Side-chain swaps in a minibinder against a bacterial 3'-5' exonuclease

The target was a bacterial 3'-5' exonuclease, or possibly one domain of it, with the sequence: MKKIPEKIVELTHITDDMLADKGIDYREACRIFCNMLHSDSEVLLVAHNIQFDLLFILEMFKRCGMVPKAPKLRALDSLTVYKDRAAYPHKLANAIEHYGLADKVQNSHRAIDDVLALYEVTKAMSEERDDLTDYIDLLGYNPKYGITGRKLRQITYMPQSYKLGCRLPDLMNGGGPCE

The starting 66-residue minibinder had the sequence: MSELWDKIFEVLKEAADSDDSVTFVIEDDGDEIEVSLSNYSAADNYAAGLKIKVKNRQIIFINVKP

Structure prediction before any mutation:
């Protein structure tokens, strides 16, 4: 297994020691995600802070030499949506509390718990407002810190105000009242 | 649609407790809805994905723990 470049370690927090020491089967994880993304049809990928997950997955595919066939892949960043819905902080745990989901899901060290929490948070956001499709391939970033890692071609990156009552998609379209 | 999301969630919660990957099919208004929950390494749980497929569209929820 090739060593992970130091720059990628800083962005993804994956280290060669982590892969060897914590029992992560790098190839198996890569195969699982490649199979999951492999599709001839539309795929919408959802994550809380999806820039991180996308960079992680792309690095895994590169190191495995696997290339999923996903010609219609699009992204929904639940963090960007949630920043328009609630005041800081905006972690997944904060969204769980905000939507009253603490008795139903948990935010934990297990990735699967967080996937189930993300599923329920996304459901709650869709029920709150029927506008999630406006956020597809849109990522709001903090202009003080910039964009984590590199820009991905499919993503439109915009500086995002945390001012409640503003919707980032409306700012793309010249929405004046959020200024 | 809320009722369908809840029905899916109840099965997923049970599957997540077992640390097994699972695939199941639900019928909704004549459409097959395929749901797949994949969990990498029960001991470490560093990565998970939930895929929901209806016709020519798929939504995939992911989480990665570095």

Binding was never measured; all structures and outcomes described here were computed predictions.

The first design, Q58A, was predicted to improve binding. In binder strand 4, Gln58 had hydrogen-bonded to target Ser39 and Ser41 and rested against Val43. Alanine gave up these contacts but kept the backbone hydrogen bonds to target Glu42 and Leu44, suggesting that strand pairing mattered more here than a long polar side chain. This design became the incumbent.

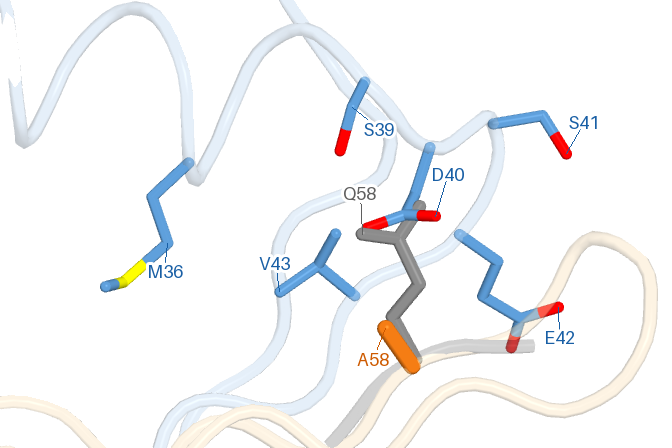
Q58A beside target Ser39, Ser41, Glu42 and Val43, with the old side chain gray, the new one orange and target residues blue. Here and below, any dashes link polar atoms that lie close in one sampled model; the discussion ignores those that don't recur across predictions.

With L12Y+K65Q, predicted affinity fell sharply. Tyr12 in binder helix 1 kept leucine's contact with target Leu116 and added Ile112. Near the binder's C terminus, Lys65 had lain along the target loop from Ser108 to Arg110 and formed a salt bridge with Asp114; glutamine retained only contact with Ala111 and a hydrogen bond to Asp114. Losing the charge was a plausible cause, but so was crowding by tyrosine, since binder Ala16 parted from target Arg110 and Ile112.

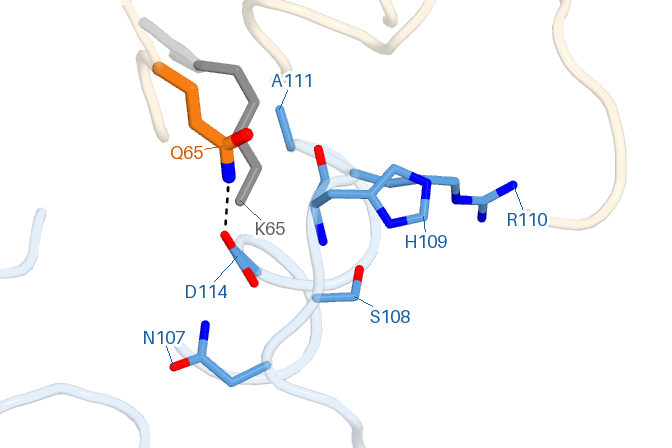
K65Q with target Ser108, His109, Arg110, Ala111 and Asp114.

K13L+V64P was predicted to be strongly deleterious. Binder helix position 13 only grazed the target with either side chain. In strand 4, Val64 had touched target Phe52 and Phe56 and made a backbone hydrogen bond to Asp53. Proline lost that bond and the Phe52 contact while reaching target Phe33 and Ile57. Its constrained backbone may have suited the strand poorly, although neither swap was tested alone.

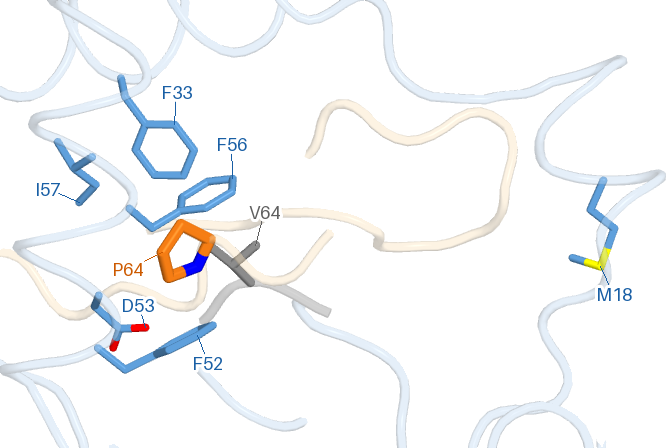
V64P among target Phe33, Phe52, Asp53, Phe56 and Ile57.

L37R+N63Q was predicted to impair binding severely. Leu37 in binder strand 2 had covered target Ile112 and Leu116, whereas arginine merely brushed Leu116. At strand 4 position 63, glutamine stayed against target Asp114 but exchanged Ala111 for Val115. The binder shifted as a whole, and its Asp19 lost a salt bridge to target Arg110. A charge facing a hydrophobic patch may have been responsible, but the longer amide could also have contributed.

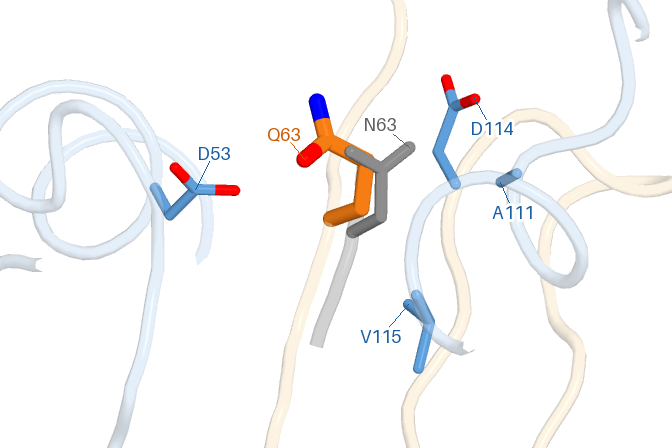
N63Q near target Asp53, Ala111, Asp114 and Val115.

N45T was predicted to be neutral, and the incumbent stood. Binder loop residue Asn45 had touched target Arg110 and shared a backbone hydrogen bond with Ala111, while threonine lay loosely near target Ile24 and Phe56. New contacts elsewhere, including binder Ala43 with target Ile24, may have compensated.

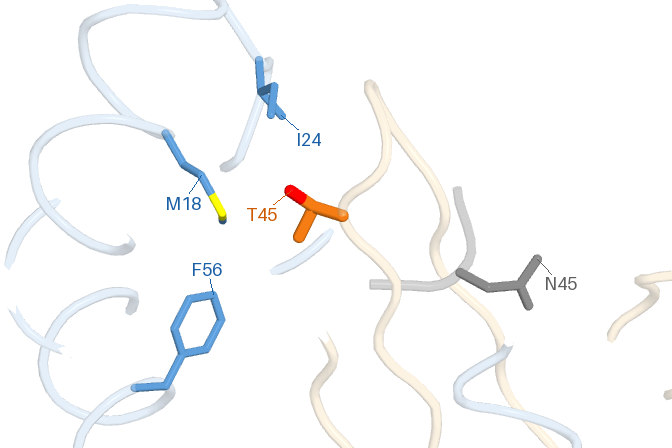
N45T with target Met18, Ile24 and Phe56, the old binder superimposed on the new pose.

Predicted affinity was essentially unchanged by P66Q, which was not retained. The binder's terminal proline had only skimmed target Met18 and Lys22, and glutamine settled against Phe52. An added contact at a probably mobile chain end appeared to count for little.

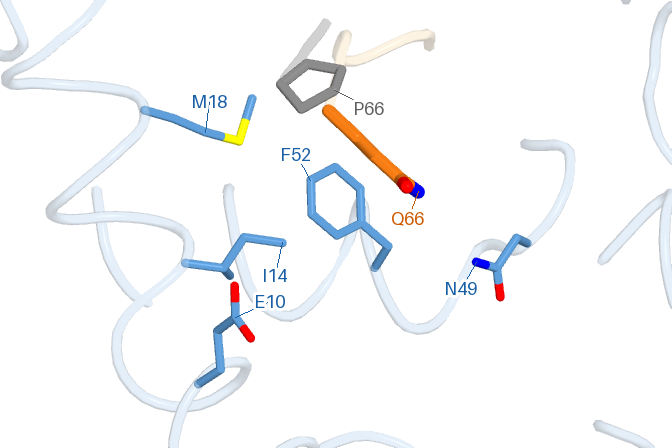
P66Q near target Met18, Asn49 and Phe52.

A16M was predicted to impair binding. Ala16 in binder helix 1 had sat against target Ile112, its backbone hydrogen-bonded to Arg110. Methionine reached target Leu116 instead, while binder Phe9 lost Leu116 and binder Trp5 gained target Tyr119 and Lys123. The larger side chain seemed to have altered how the helix was seated.

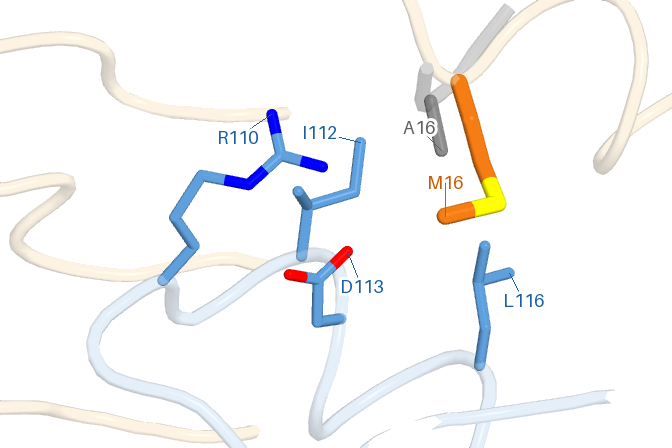
A16M with target Arg110, Ile112, Asp113 and Leu116.

For F61Y+V64S, predicted affinity fell. Both swaps lay in binder strand 4. Tyr61 preserved phenylalanine's contacts with target Val46, Leu118, Tyr119 and Thr122, whereas Ser64 hydrogen-bonded to target Asp53 but lost Phe52 and Phe56. The contacts thus pointed to the small polar serine, without excluding a cost from the tyrosine hydroxyl.

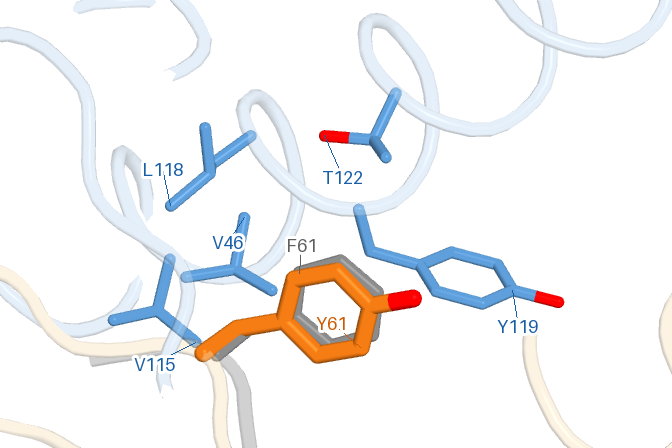
F61Y among target Val46, Leu118, Tyr119 and Thr122.

D19N+V64I was predicted to be beneficial. At binder loop position 19, the salt bridge to target Arg110 became a hydrogen bond. Ile64 kept valine's contacts with target Phe52 and Phe56, extended to Phe33, and touched Asp53 without the earlier backbone hydrogen bond, which therefore appeared dispensable. Better filling of this aromatic pocket was a reasonable explanation, though the gain could not be assigned to either swap. Both joined Q58A in the new incumbent.

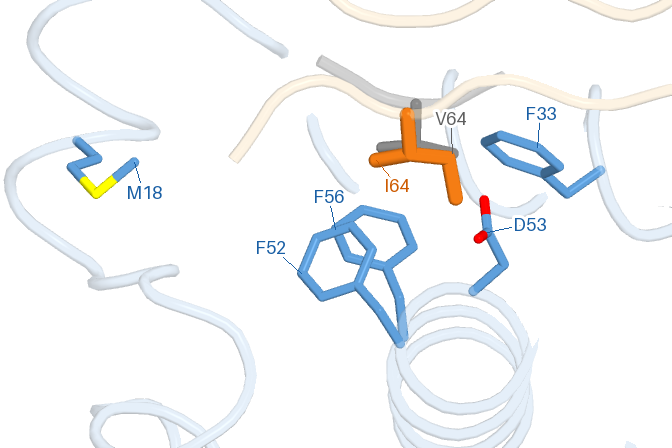
V64I among target Phe33, Phe52, Asp53 and Phe56.

S36E was predicted to be neutral and was not carried forward. Neither serine nor glutamate at this position in binder strand 2 made lasting contact with the target, consistent with a site outside the interface.

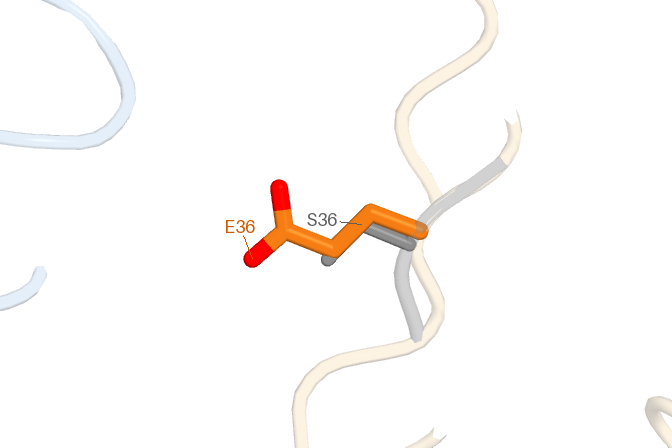
S36E, with no target residue near enough to be drawn.

L37D+N45V brought a steep fall in predicted affinity. In the incumbent, binder Leu37 had contacted target Ile112 and Leu116, and binder Asn45 had engaged Arg110 and Ala111. The variant could not be placed reliably on the target, so its contacts were unknown. Because position 45 had tolerated threonine, which resembles valine in shape, suspicion fell mainly on the charge again introduced at position 37.

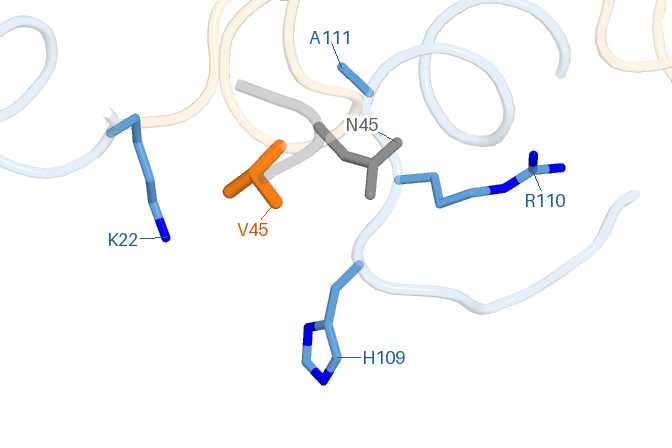
N45V with target Lys22, His109, Arg110 and Ala111.

S41E+F61H was predicted to be highly deleterious, and its modelled placement was too uncertain to interpret. Binder loop residue Ser41 had made no persistent target contact, whereas Phe61 had nestled among target Val46, Leu118, Tyr119 and Thr122. The smaller, more polar histidine probably suited that largely hydrophobic site badly, although an effect of the glutamate remained possible.

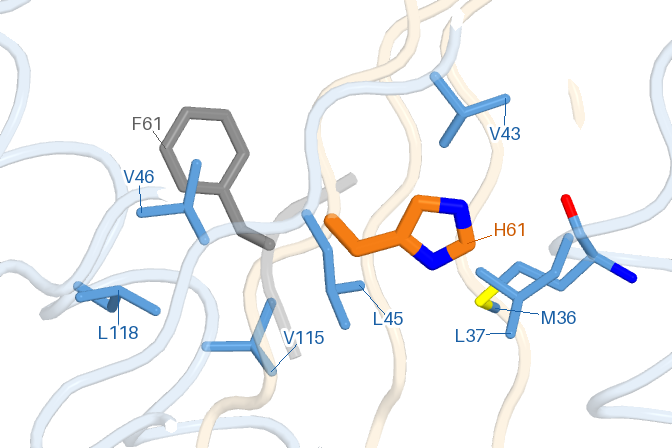
F61H near target Val46, Val115 and Leu118, the variant superimposed on the earlier design's pose.

S38W+F61Y left predicted affinity about level, and the incumbent was kept. In binder strand 2, Ser38 had scarcely reached target Met36, while tryptophan lay against both Met36 and Phe33. Tyr61 again reproduced the contacts of phenylalanine. Unless the swaps offset each other, tyrosine was tolerated, which strengthened the case against serine in F61Y+V64S.

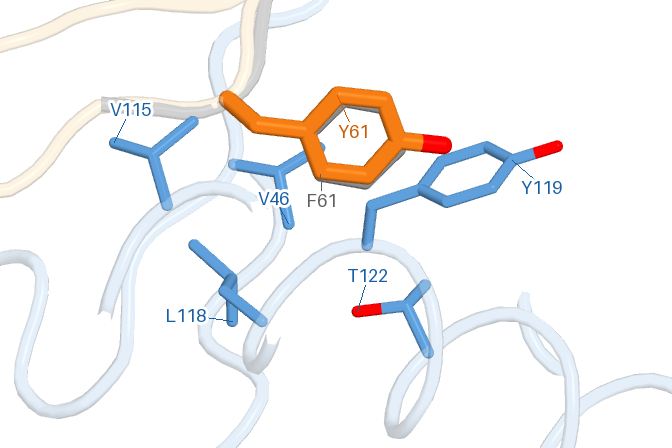
F61Y with target Val46, Val115, Leu118, Tyr119 and Thr122.

D20F was predicted to be deleterious. Asp20, in a binder loop, had only marginal contact with target Ile112, and phenylalanine found no stable partner. Elsewhere, binder Asn19, Asn39 and Asn45 lost their respective interactions with target Arg110, Ile112 and Ala111. The effect may therefore have been indirect, through a change in loop shape.

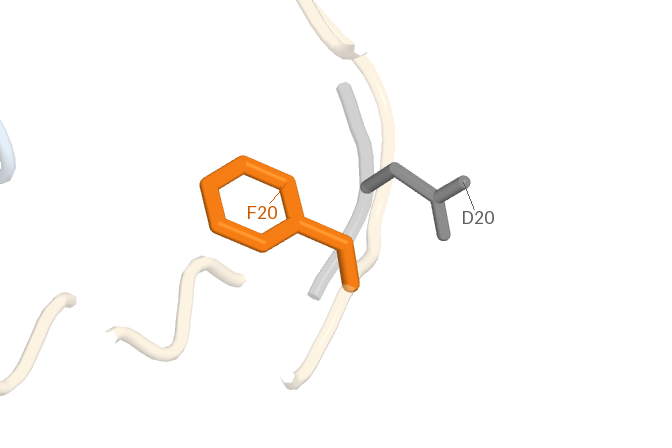
D20F, with the old binder superimposed on the new pose and no target residue near enough to be drawn.

A48V was predicted to impair binding. In binder strand 3, valine kept alanine's contacts with target Ala111 and Ile112 and added Val115. Contacts along binder helix 1 were rearranged, however: Phe9 lost target Val105, Leu12 lost Leu116, and Ala16 lost its hydrogen bond to Arg110. The extra bulk may have nudged the helix, at a cost that gains such as a salt bridge from binder Asp17 to target Arg110 did not repay.

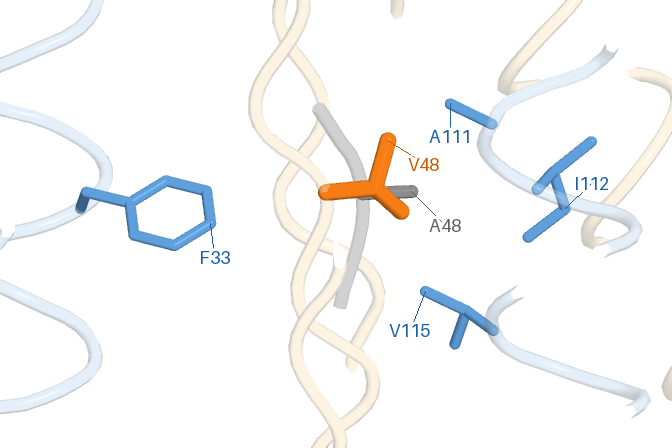
A48V with target Phe33, Ala111, Ile112 and Val115.

The best design overall was D19N+Q58A+V64I, which had a confidently modelled interface and was predicted to bind far better than the starting minibinder. Its sequence was: MSELWDKIFEVLKEAADSNDSVTFVIEDDGDEIEVSLSNYSAADNYAAGLKIKVKNRAIIFINIKP

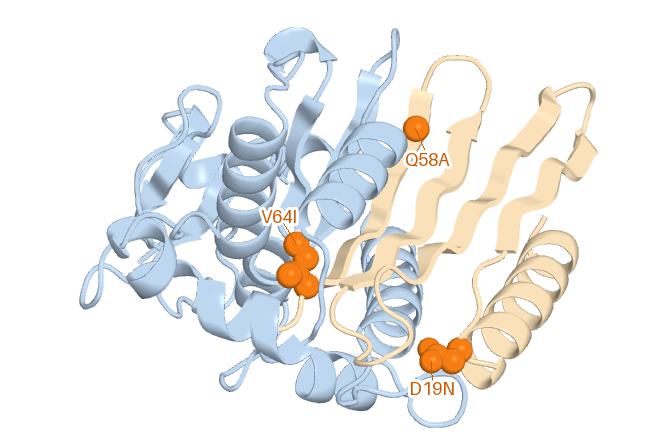
The final complex, with the target pale blue, the binder pale orange and the side chains changed by D19N+Q58A+V64I as orange spheres.

Taken together, the predictions favored a binder whose residues 56 to 62 paired through their backbone with the target strand from Glu42 to Val46, with alanine preferred to glutamine at position 58. Hydrophobic side chains flanked this pairing: the unvaried Ile60 and Ile62, phenylalanine or apparently tyrosine at 61, and isoleucine at 64 against target Phe33, Phe52 and Phe56. Along the target helix bearing Ile112 and Leu116, they favored leucine at binder positions 12 and 37, alanine at 16 and 48, and Lys65 paired with target Asp114, while a neutral amide sufficed at binder position 19.

The predictions disfavored added bulk at binder positions 16 and 48 and phenylalanine at 20. On the weaker evidence of paired swaps, they also disfavored a charge at 37, histidine at 61, proline or serine at 64, and loss of the lysine at 65.